Researcher: The target is a DUF6973 domain-containing protein from Burkholderiales, possibly a single domain of it, and the binder is an antibody Fv.

Target: MNPWHLLAIKESANKALNEARSKFGAGSLHNGAGDALRHCYWSALLARDIGPDAALAFTMAHEEKPGLPKTEIEMDLFNNRVGIEIGRQSTRESDFIVASKCLNALTNKRLKVLK

Starting design: VH: EVQLVESGGGLVQPGGSLRLSCAASGFTLSSYEMHWVRQAPGKGLEWVASIDLLIGLTSYADSVKGRFTISADTSKNTAYLQMNSLRAEDTAVYYCARDNSPFQVGFGDDATPIGYWGQGTLVTVSS VL: DIQMTQSPSSLSASVGDRVTITCRASQSISNYLAWYQQKPGKAPKLLIYSASTLQSGVPSRFSGSRSGTDFTLTISSLQPEDFATYYCQQYDYYPYTFGQGTKVEIK

How does it sit?

Modeller: All structures and binding effects here are computed by a model, not measured. Numbering is sequential along each chain; H: and L: mark the heavy and light chains, and target residues have no prefix.

CDR-H3 makes backbone hydrogen bonds with Leu111, Lys112 and Val113, and joins CDR-H2 against a helix carrying Glu74, Leu77 and Phe78. Acidic heavy-chain residues and CDR-L3 tyrosines surround Lys70. This is our initial working design.

Researcher: The first trial combines H:E33R, H:L57Y, H:G108I and H:T112R. What happens?

Modeller: H:Glu33 forms a salt bridge with Lys70, which H:Thr112 grazes. H:Leu57 rests on Leu77, and the H:Gly108 backbone bonds to Lys112 and Val113. The variant is predicted to bind worse, and its placement is uncertain. Arginines near Lys70 may repel it, though no swap is tested alone.

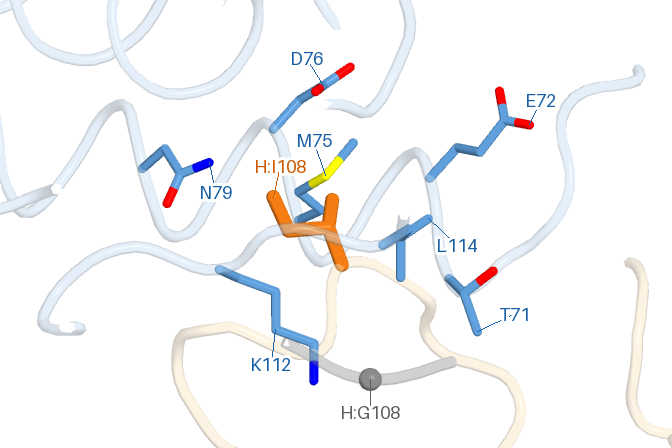
H:G108I is overlaid on the earlier pose, with the old residue gray, the new orange, and target residues including Thr71, Met75 and Leu114 blue. The close-ups each come from a single predicted structure, whose polar contacts are dashed; the description keeps to bonds found in a majority of the models.

Researcher: What about H:F107V with H:D110G?

Modeller: In CDR-H3, H:Phe107 lies against Val113 and Lys115, while H:Asp110 pairs with Lys112. The change is predicted to be advantageous, so both swaps enter the working design. H:Val107 keeps the Val113 contact, and H:Gly110 only brushes Thr71, Glu74, Lys112 and Leu114. The Lys112 salt bridge disappears, as does one between H:Asp99 and Lys70, so the contacts don't explain the gain.

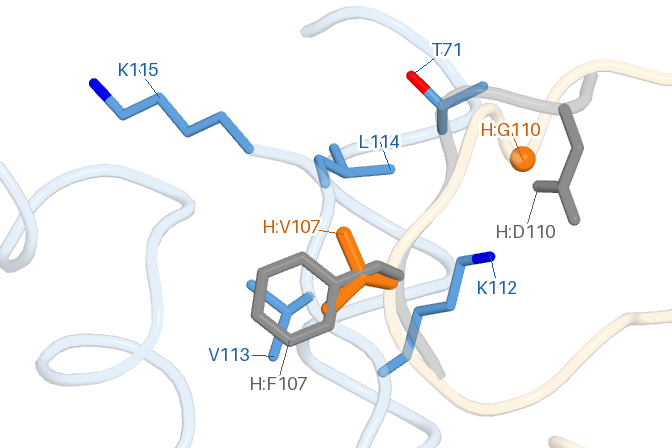
H:F107V and H:D110G are shown with Lys112, Val113 and Lys115.

Researcher: And H:G106M with H:V107M?

Modeller: H:Gly106 bonds backbone to backbone with Leu111 and Val113, and H:Val107 touches Val113. By the model, this variant is far less likely to bind, and no reliable arrangement emerges. A side chain at H:106 may obstruct the close backbone pairing.

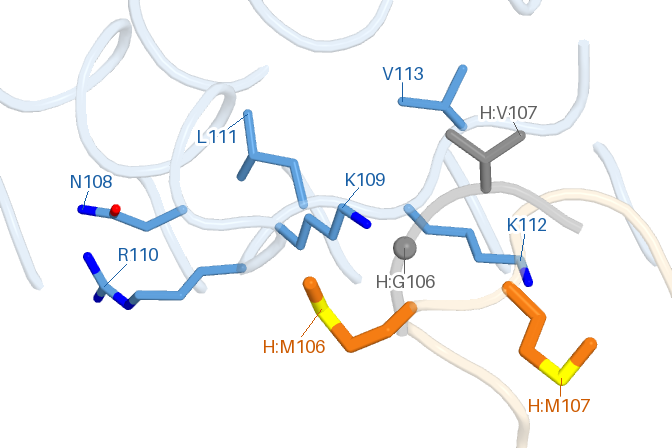
H:G106M and H:V107M are overlaid on the earlier pose beside Leu111 and Val113.

Researcher: How do H:V105A and L:Y93F fare?

Modeller: In the working design, H:Val105 nestles against Phe78, Arg110 and Leu111, while L:Tyr93 covers the loop of Gly67, Leu68 and Pro69. The pair is predicted to be very damaging. With no dependable structure, I can only suggest that alanine leaves a hydrophobic gap or that the tyrosine hydroxyl matters.

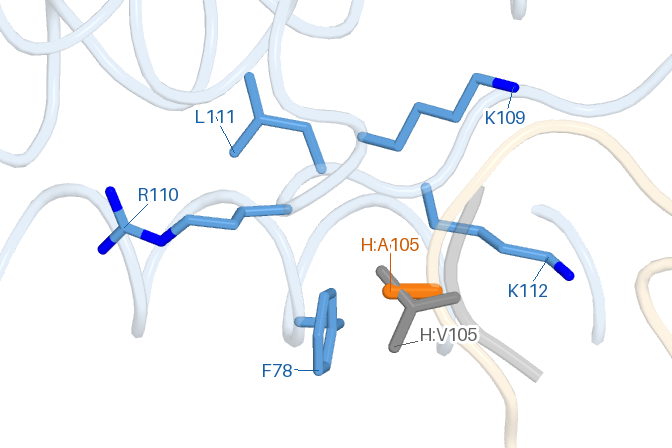
H:V105A is shown with Phe78, Arg110 and Leu111.

Researcher: The next trial has H:S31K, H:V107F, H:G110P and L:D92S. Where do those sit?

Modeller: H:Ser31, in CDR-H1, has no lasting contact with the target. H:Val107 meets Val113, H:Gly110 skims the surface around Thr71 and Lys112, and L:Asp92 shares a backbone hydrogen bond with Lys70. This combination is predicted to bind much worse, and the model cannot place it with confidence. Phenylalanine at H:107 restores a starting residue, while proline restricts the backbone where glycine leaves it free. That could distort CDR-H3, but the four effects can't be separated.

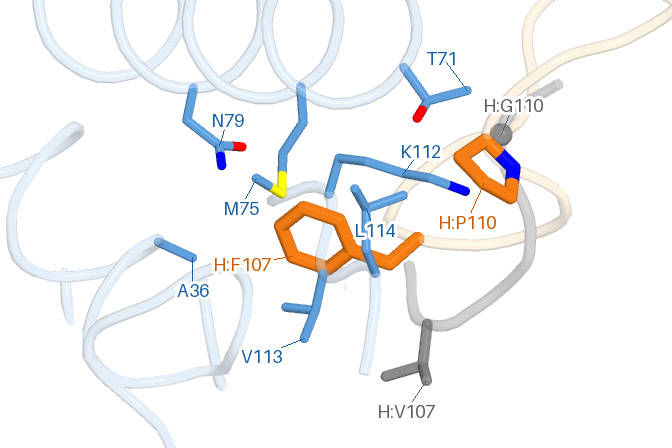
H:G110P and H:V107F are overlaid on the earlier pose near Thr71, Met75, Lys112 and Val113.

Researcher: What comes of H:F103R and L:Y94T?

Modeller: H:Phe103 contacts Phe78 and Lys112, and L:Tyr94 lies along Lys70. Predicted binding is much worse, with the new contacts unresolved. Both swaps remove aromatic rings, which can lie against the hydrocarbon part of a lysine, and the arginine may also be repelled by Lys112.

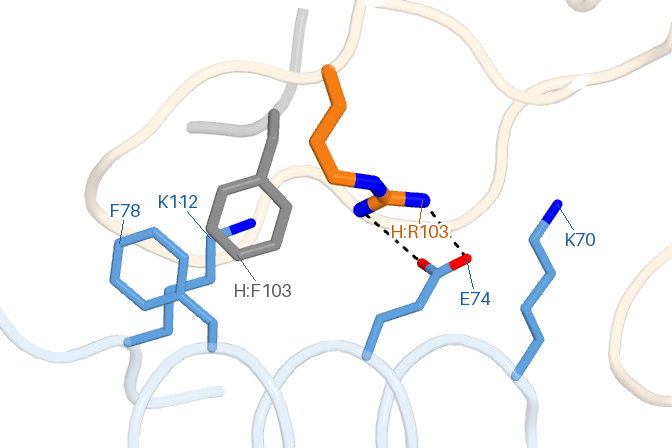
H:F103R is shown with Lys70, Glu74, Phe78 and Lys112.

Researcher: Suppose the swaps are H:F103Y and H:V105I.

Modeller: Both original residues lean on Phe78 from CDR-H3, with H:Phe103 also reaching Lys112 and H:Val105 reaching Arg110 and Leu111. Together the swaps are predicted to be strongly damaging, and the geometry is unclear. They add only a hydroxyl and one carbon, which suggests that the fit around Phe78 leaves little room for extra bulk or polarity. Either swap could be responsible.

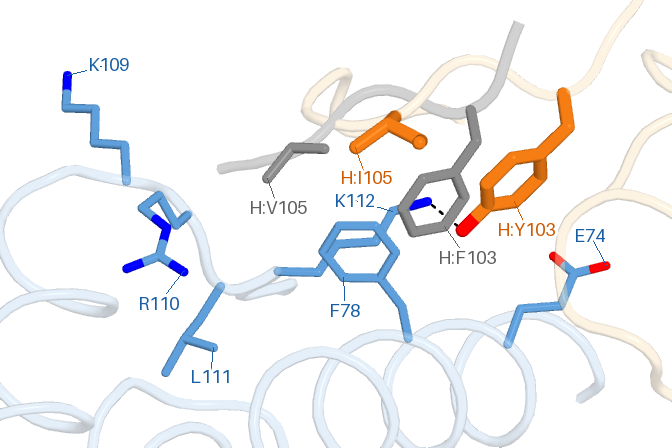
H:V105I and H:F103Y are shown with Phe78, Arg110, Leu111 and Lys112.

Researcher: What does the model make of H:I55F with H:G106Q?

Modeller: H:Ile55, in CDR-H2, sits on the helix at Glu74, Leu77 and Phe78, and H:Gly106 pairs with the backbone of Leu111 and Val113. The model finds this variant much less likely to bind and offers no trustworthy structure. A rigid ring may fit the helix poorly. Methionine and glutamine at H:106 have now both accompanied large losses, consistent with a need for glycine, although each came with another swap.

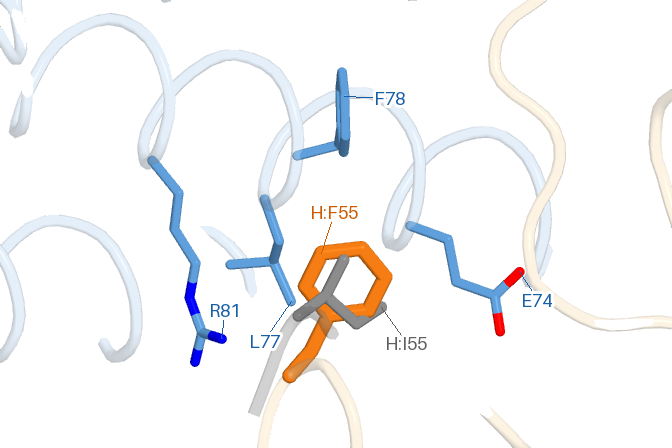
H:I55F is shown with Glu74, Leu77, Phe78 and Arg81.

Researcher: How about H:L54V and L:Y93W?

Modeller: H:Leu54 touches Phe78 from CDR-H2, and L:Tyr93 lies across Gly67, Leu68 and Pro69. The resulting design is predicted to bind far worse, with no settled position on the target. The shorter valine may fall short of Phe78, or the larger tryptophan may sit awkwardly on the loop.

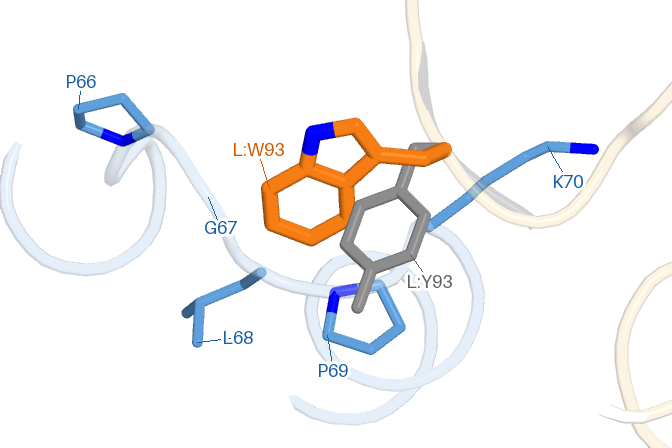
L:Y93W is overlaid on the earlier pose beside Gly67, Leu68 and Pro69.

Researcher: Another trial pairs H:F103I with H:V107N. What is the result?

Modeller: H:Phe103 rests against Phe78 and Lys112, and H:Val107 against Val113. Replacing them this way is predicted to be highly damaging, and the new contacts can't be read reliably. Isoleucine is hydrophobic but lacks a flat ring, while asparagine would put a polar amide against a nonpolar valine. Either mismatch might loosen CDR-H3.

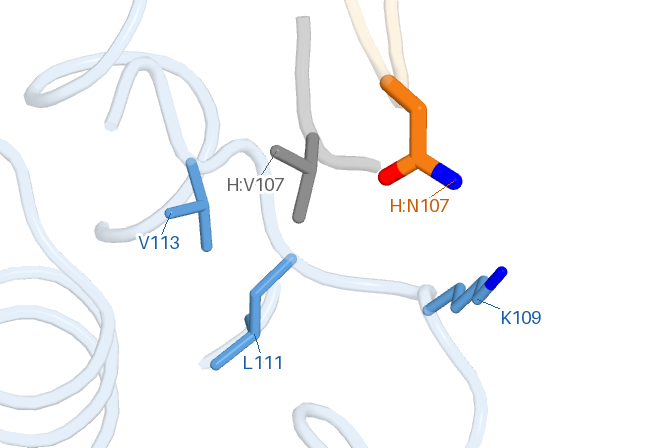
H:V107N is shown with Lys109, Leu111 and Val113.

Researcher: What happens with H:E33Y, H:V105Y, H:G110P and L:Y91F?

Modeller: H:Glu33 supplies the salt bridge to Lys70, which L:Tyr91 just reaches. H:Val105 is tucked against Phe78, Arg110 and Leu111, and H:Gly110 makes only glancing contacts. Binding is far less likely by the model, and the complex is poorly defined. The lost charge pair, crowding at H:105 and a stiffer loop are all plausible causes. Smaller and larger replacements for H:Val105 have both appeared in losing variants, so its size may matter.

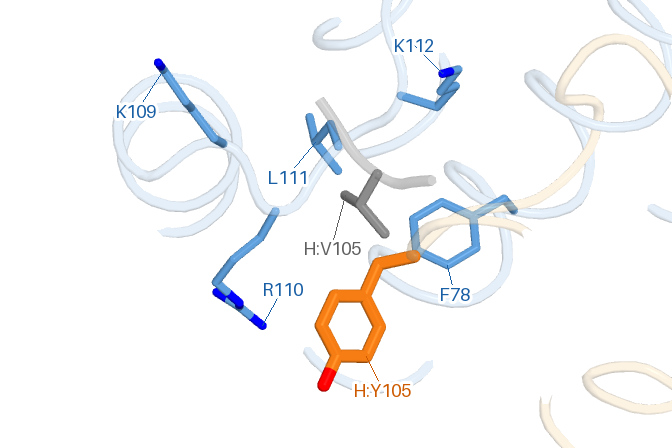
H:V105Y is overlaid on the earlier pose near Phe78, Arg110 and Leu111.

Researcher: And the set H:L57M, H:Q104W, H:G108V and H:T112D?

Modeller: H:Leu57 contacts Leu77, and H:Thr112 grazes Lys70. H:Gln104 and H:Gly108 both bond to Lys112 through their backbones, and H:Gly108 also pairs with Val113. This set is predicted to bind much worse, leaving no credible arrangement to inspect. Backbone bonds depend on loop shape, so tryptophan at H:104 or a branched valine at H:108 may disturb them indirectly.

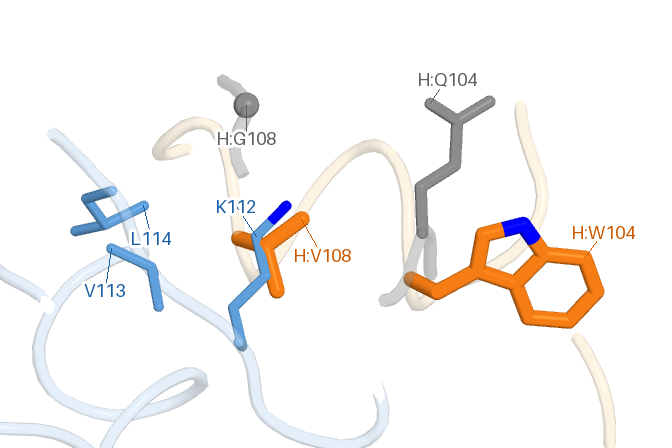
H:G108V and H:Q104W are overlaid on the earlier pose beside Lys112, Val113 and Leu114.

Researcher: How do H:D52N, H:G108A, L:D92F and L:Y96F compare with the working design?

Modeller: H:Asp52 sits near the similarly charged Glu74, and H:Gly108 makes its bonds to Lys112 and Val113. In CDR-L3, L:Asp92 bonds to the Lys70 backbone, while L:Tyr96 both touches that lysine and hydrogen-bonds to it. The four are predicted to be severely damaging, and their placement is in doubt. Asparagine should ease the repulsion from Glu74, so the cost may lie elsewhere, perhaps in the bulky ring at L:92.

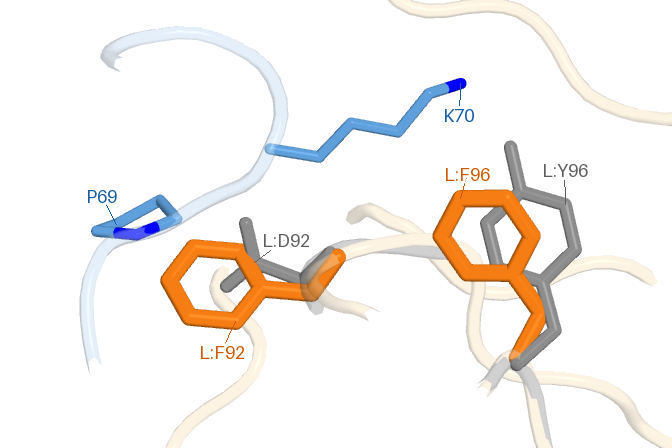
L:D92F and L:Y96F are overlaid on the earlier pose beside Pro69 and Lys70.

Researcher: What about H:G108W with L:D92S?

Modeller: Both old residues contact the target through their backbones, H:Gly108 with Lys112 and Val113, and L:Asp92 with Lys70. This variant is predicted to bind far better, and both swaps join the working design.

H:Trp108 packs against Thr71, Met75, Lys112, Val113 and Leu114, and its backbone bonds to Val113 and Lys115. L:Ser92 keeps the bond to Lys70. Elsewhere, H:Val107 now touches Lys115, H:Asp109 forms a salt bridge with it, and L:Tyr32 meets Thr71.

The broad indole probably helps by spanning the helix and the target's C-terminal loop, which isoleucine, valine and alanine may be too small to do. Those all came with other swaps, however, and a contribution from the serine can't be excluded here.

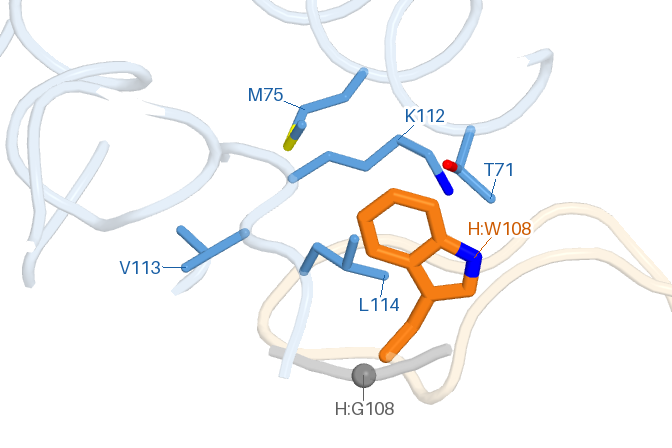
H:G108W is shown with Thr71, Met75, Lys112, Val113 and Leu114.

Researcher: What follows from H:S31K, H:D52L, H:T112D and L:Y96L?

Modeller: H:Ser31 has no regular partner, H:Asp52 faces the negative charge of Glu74, and H:Thr112 brushes Lys70. L:Tyr96 lies against Lys70 and hydrogen-bonds to it. The combination is predicted to be advantageous, and the working design takes all four.

H:Leu52 now rests on Glu74, and L:Leu96 stays against Lys70 without the hydrogen bond. H:Lys31 and H:Asp112 make no persistent target contact. Nearby, H:Ile55 gains Arg81 and H:Leu57 gains Ile73. Trading charge repulsion for packing may let CDR-H2 settle onto the helix, though no swap is isolated. H:S31K and H:T112D also appear in earlier losing variants, a reminder that a group's outcome says little about each member.

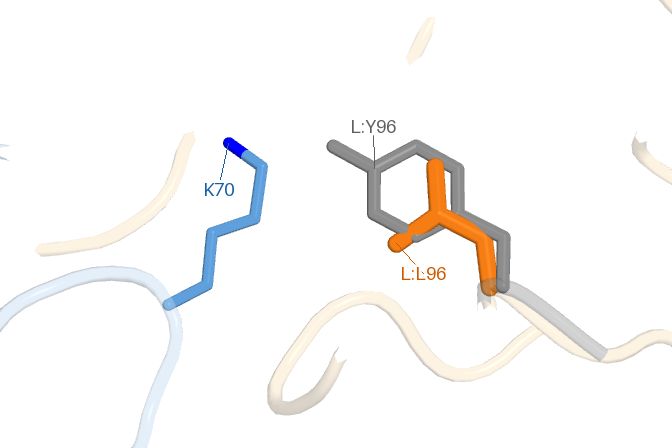
L:Y96L is shown with Lys70.

Researcher: Which design is best overall?

Modeller: The current working design, carrying H:S31K, H:D52L, H:F107V, H:G108W, H:D110G, H:T112D, L:D92S and L:Y96L. It is predicted to bind far better than the start, with moderate confidence in the modelled interface.

Final design: VH: EVQLVESGGGLVQPGGSLRLSCAASGFTLSKYEMHWVRQAPGKGLEWVASILLLIGLTSYADSVKGRFTISADTSKNTAYLQMNSLRAEDTAVYYCARDNSPFQVGVWDGADPIGYWGQGTLVTVSS VL: DIQMTQSPSSLSASVGDRVTITCRASQSISNYLAWYQQKPGKAPKLLIYSASTLQSGVPSRFSGSRSGTDFTLTISSLQPEDFATYYCQQYSYYPLTFGQGTKVEIK

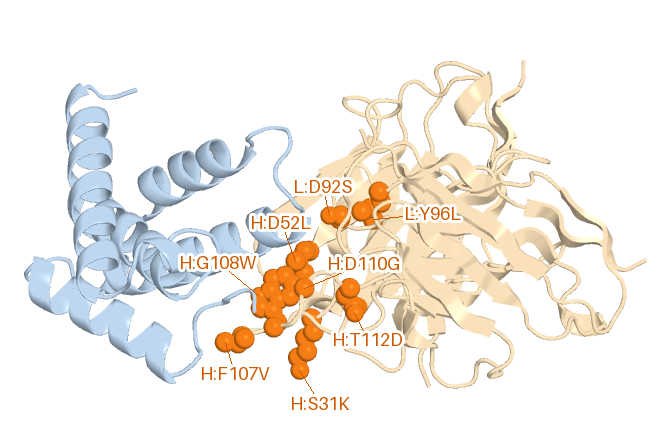
The final complex has the target in pale blue and the binder in pale orange, with side chains that differ from the start as orange spheres.

Researcher: What does this target want from a binder?

Modeller: The predictions favor a CDR-H3 that pairs with the backbone from Leu111 to Lys115, with glycine at H:106, valine at H:107 and a large aromatic at H:108 reaching Thr71 and Met75. Along the helix, they favor closely fitted hydrophobic residues: H:Phe103 and H:Val105 on Phe78, and aliphatic side chains at H:52, H:55 and H:57. Lys70 is held by the acidic H:Glu33 and flanked by L:Tyr94 and L:Leu96, while L:Tyr93 covers the adjacent loop.

They argue against positive charge facing Lys70 or Lys112, an acid at H:52, proline at H:110, a side chain at H:106, and reshaping the residues around Phe78. Every trial changes several positions, so each of these preferences remains an inference.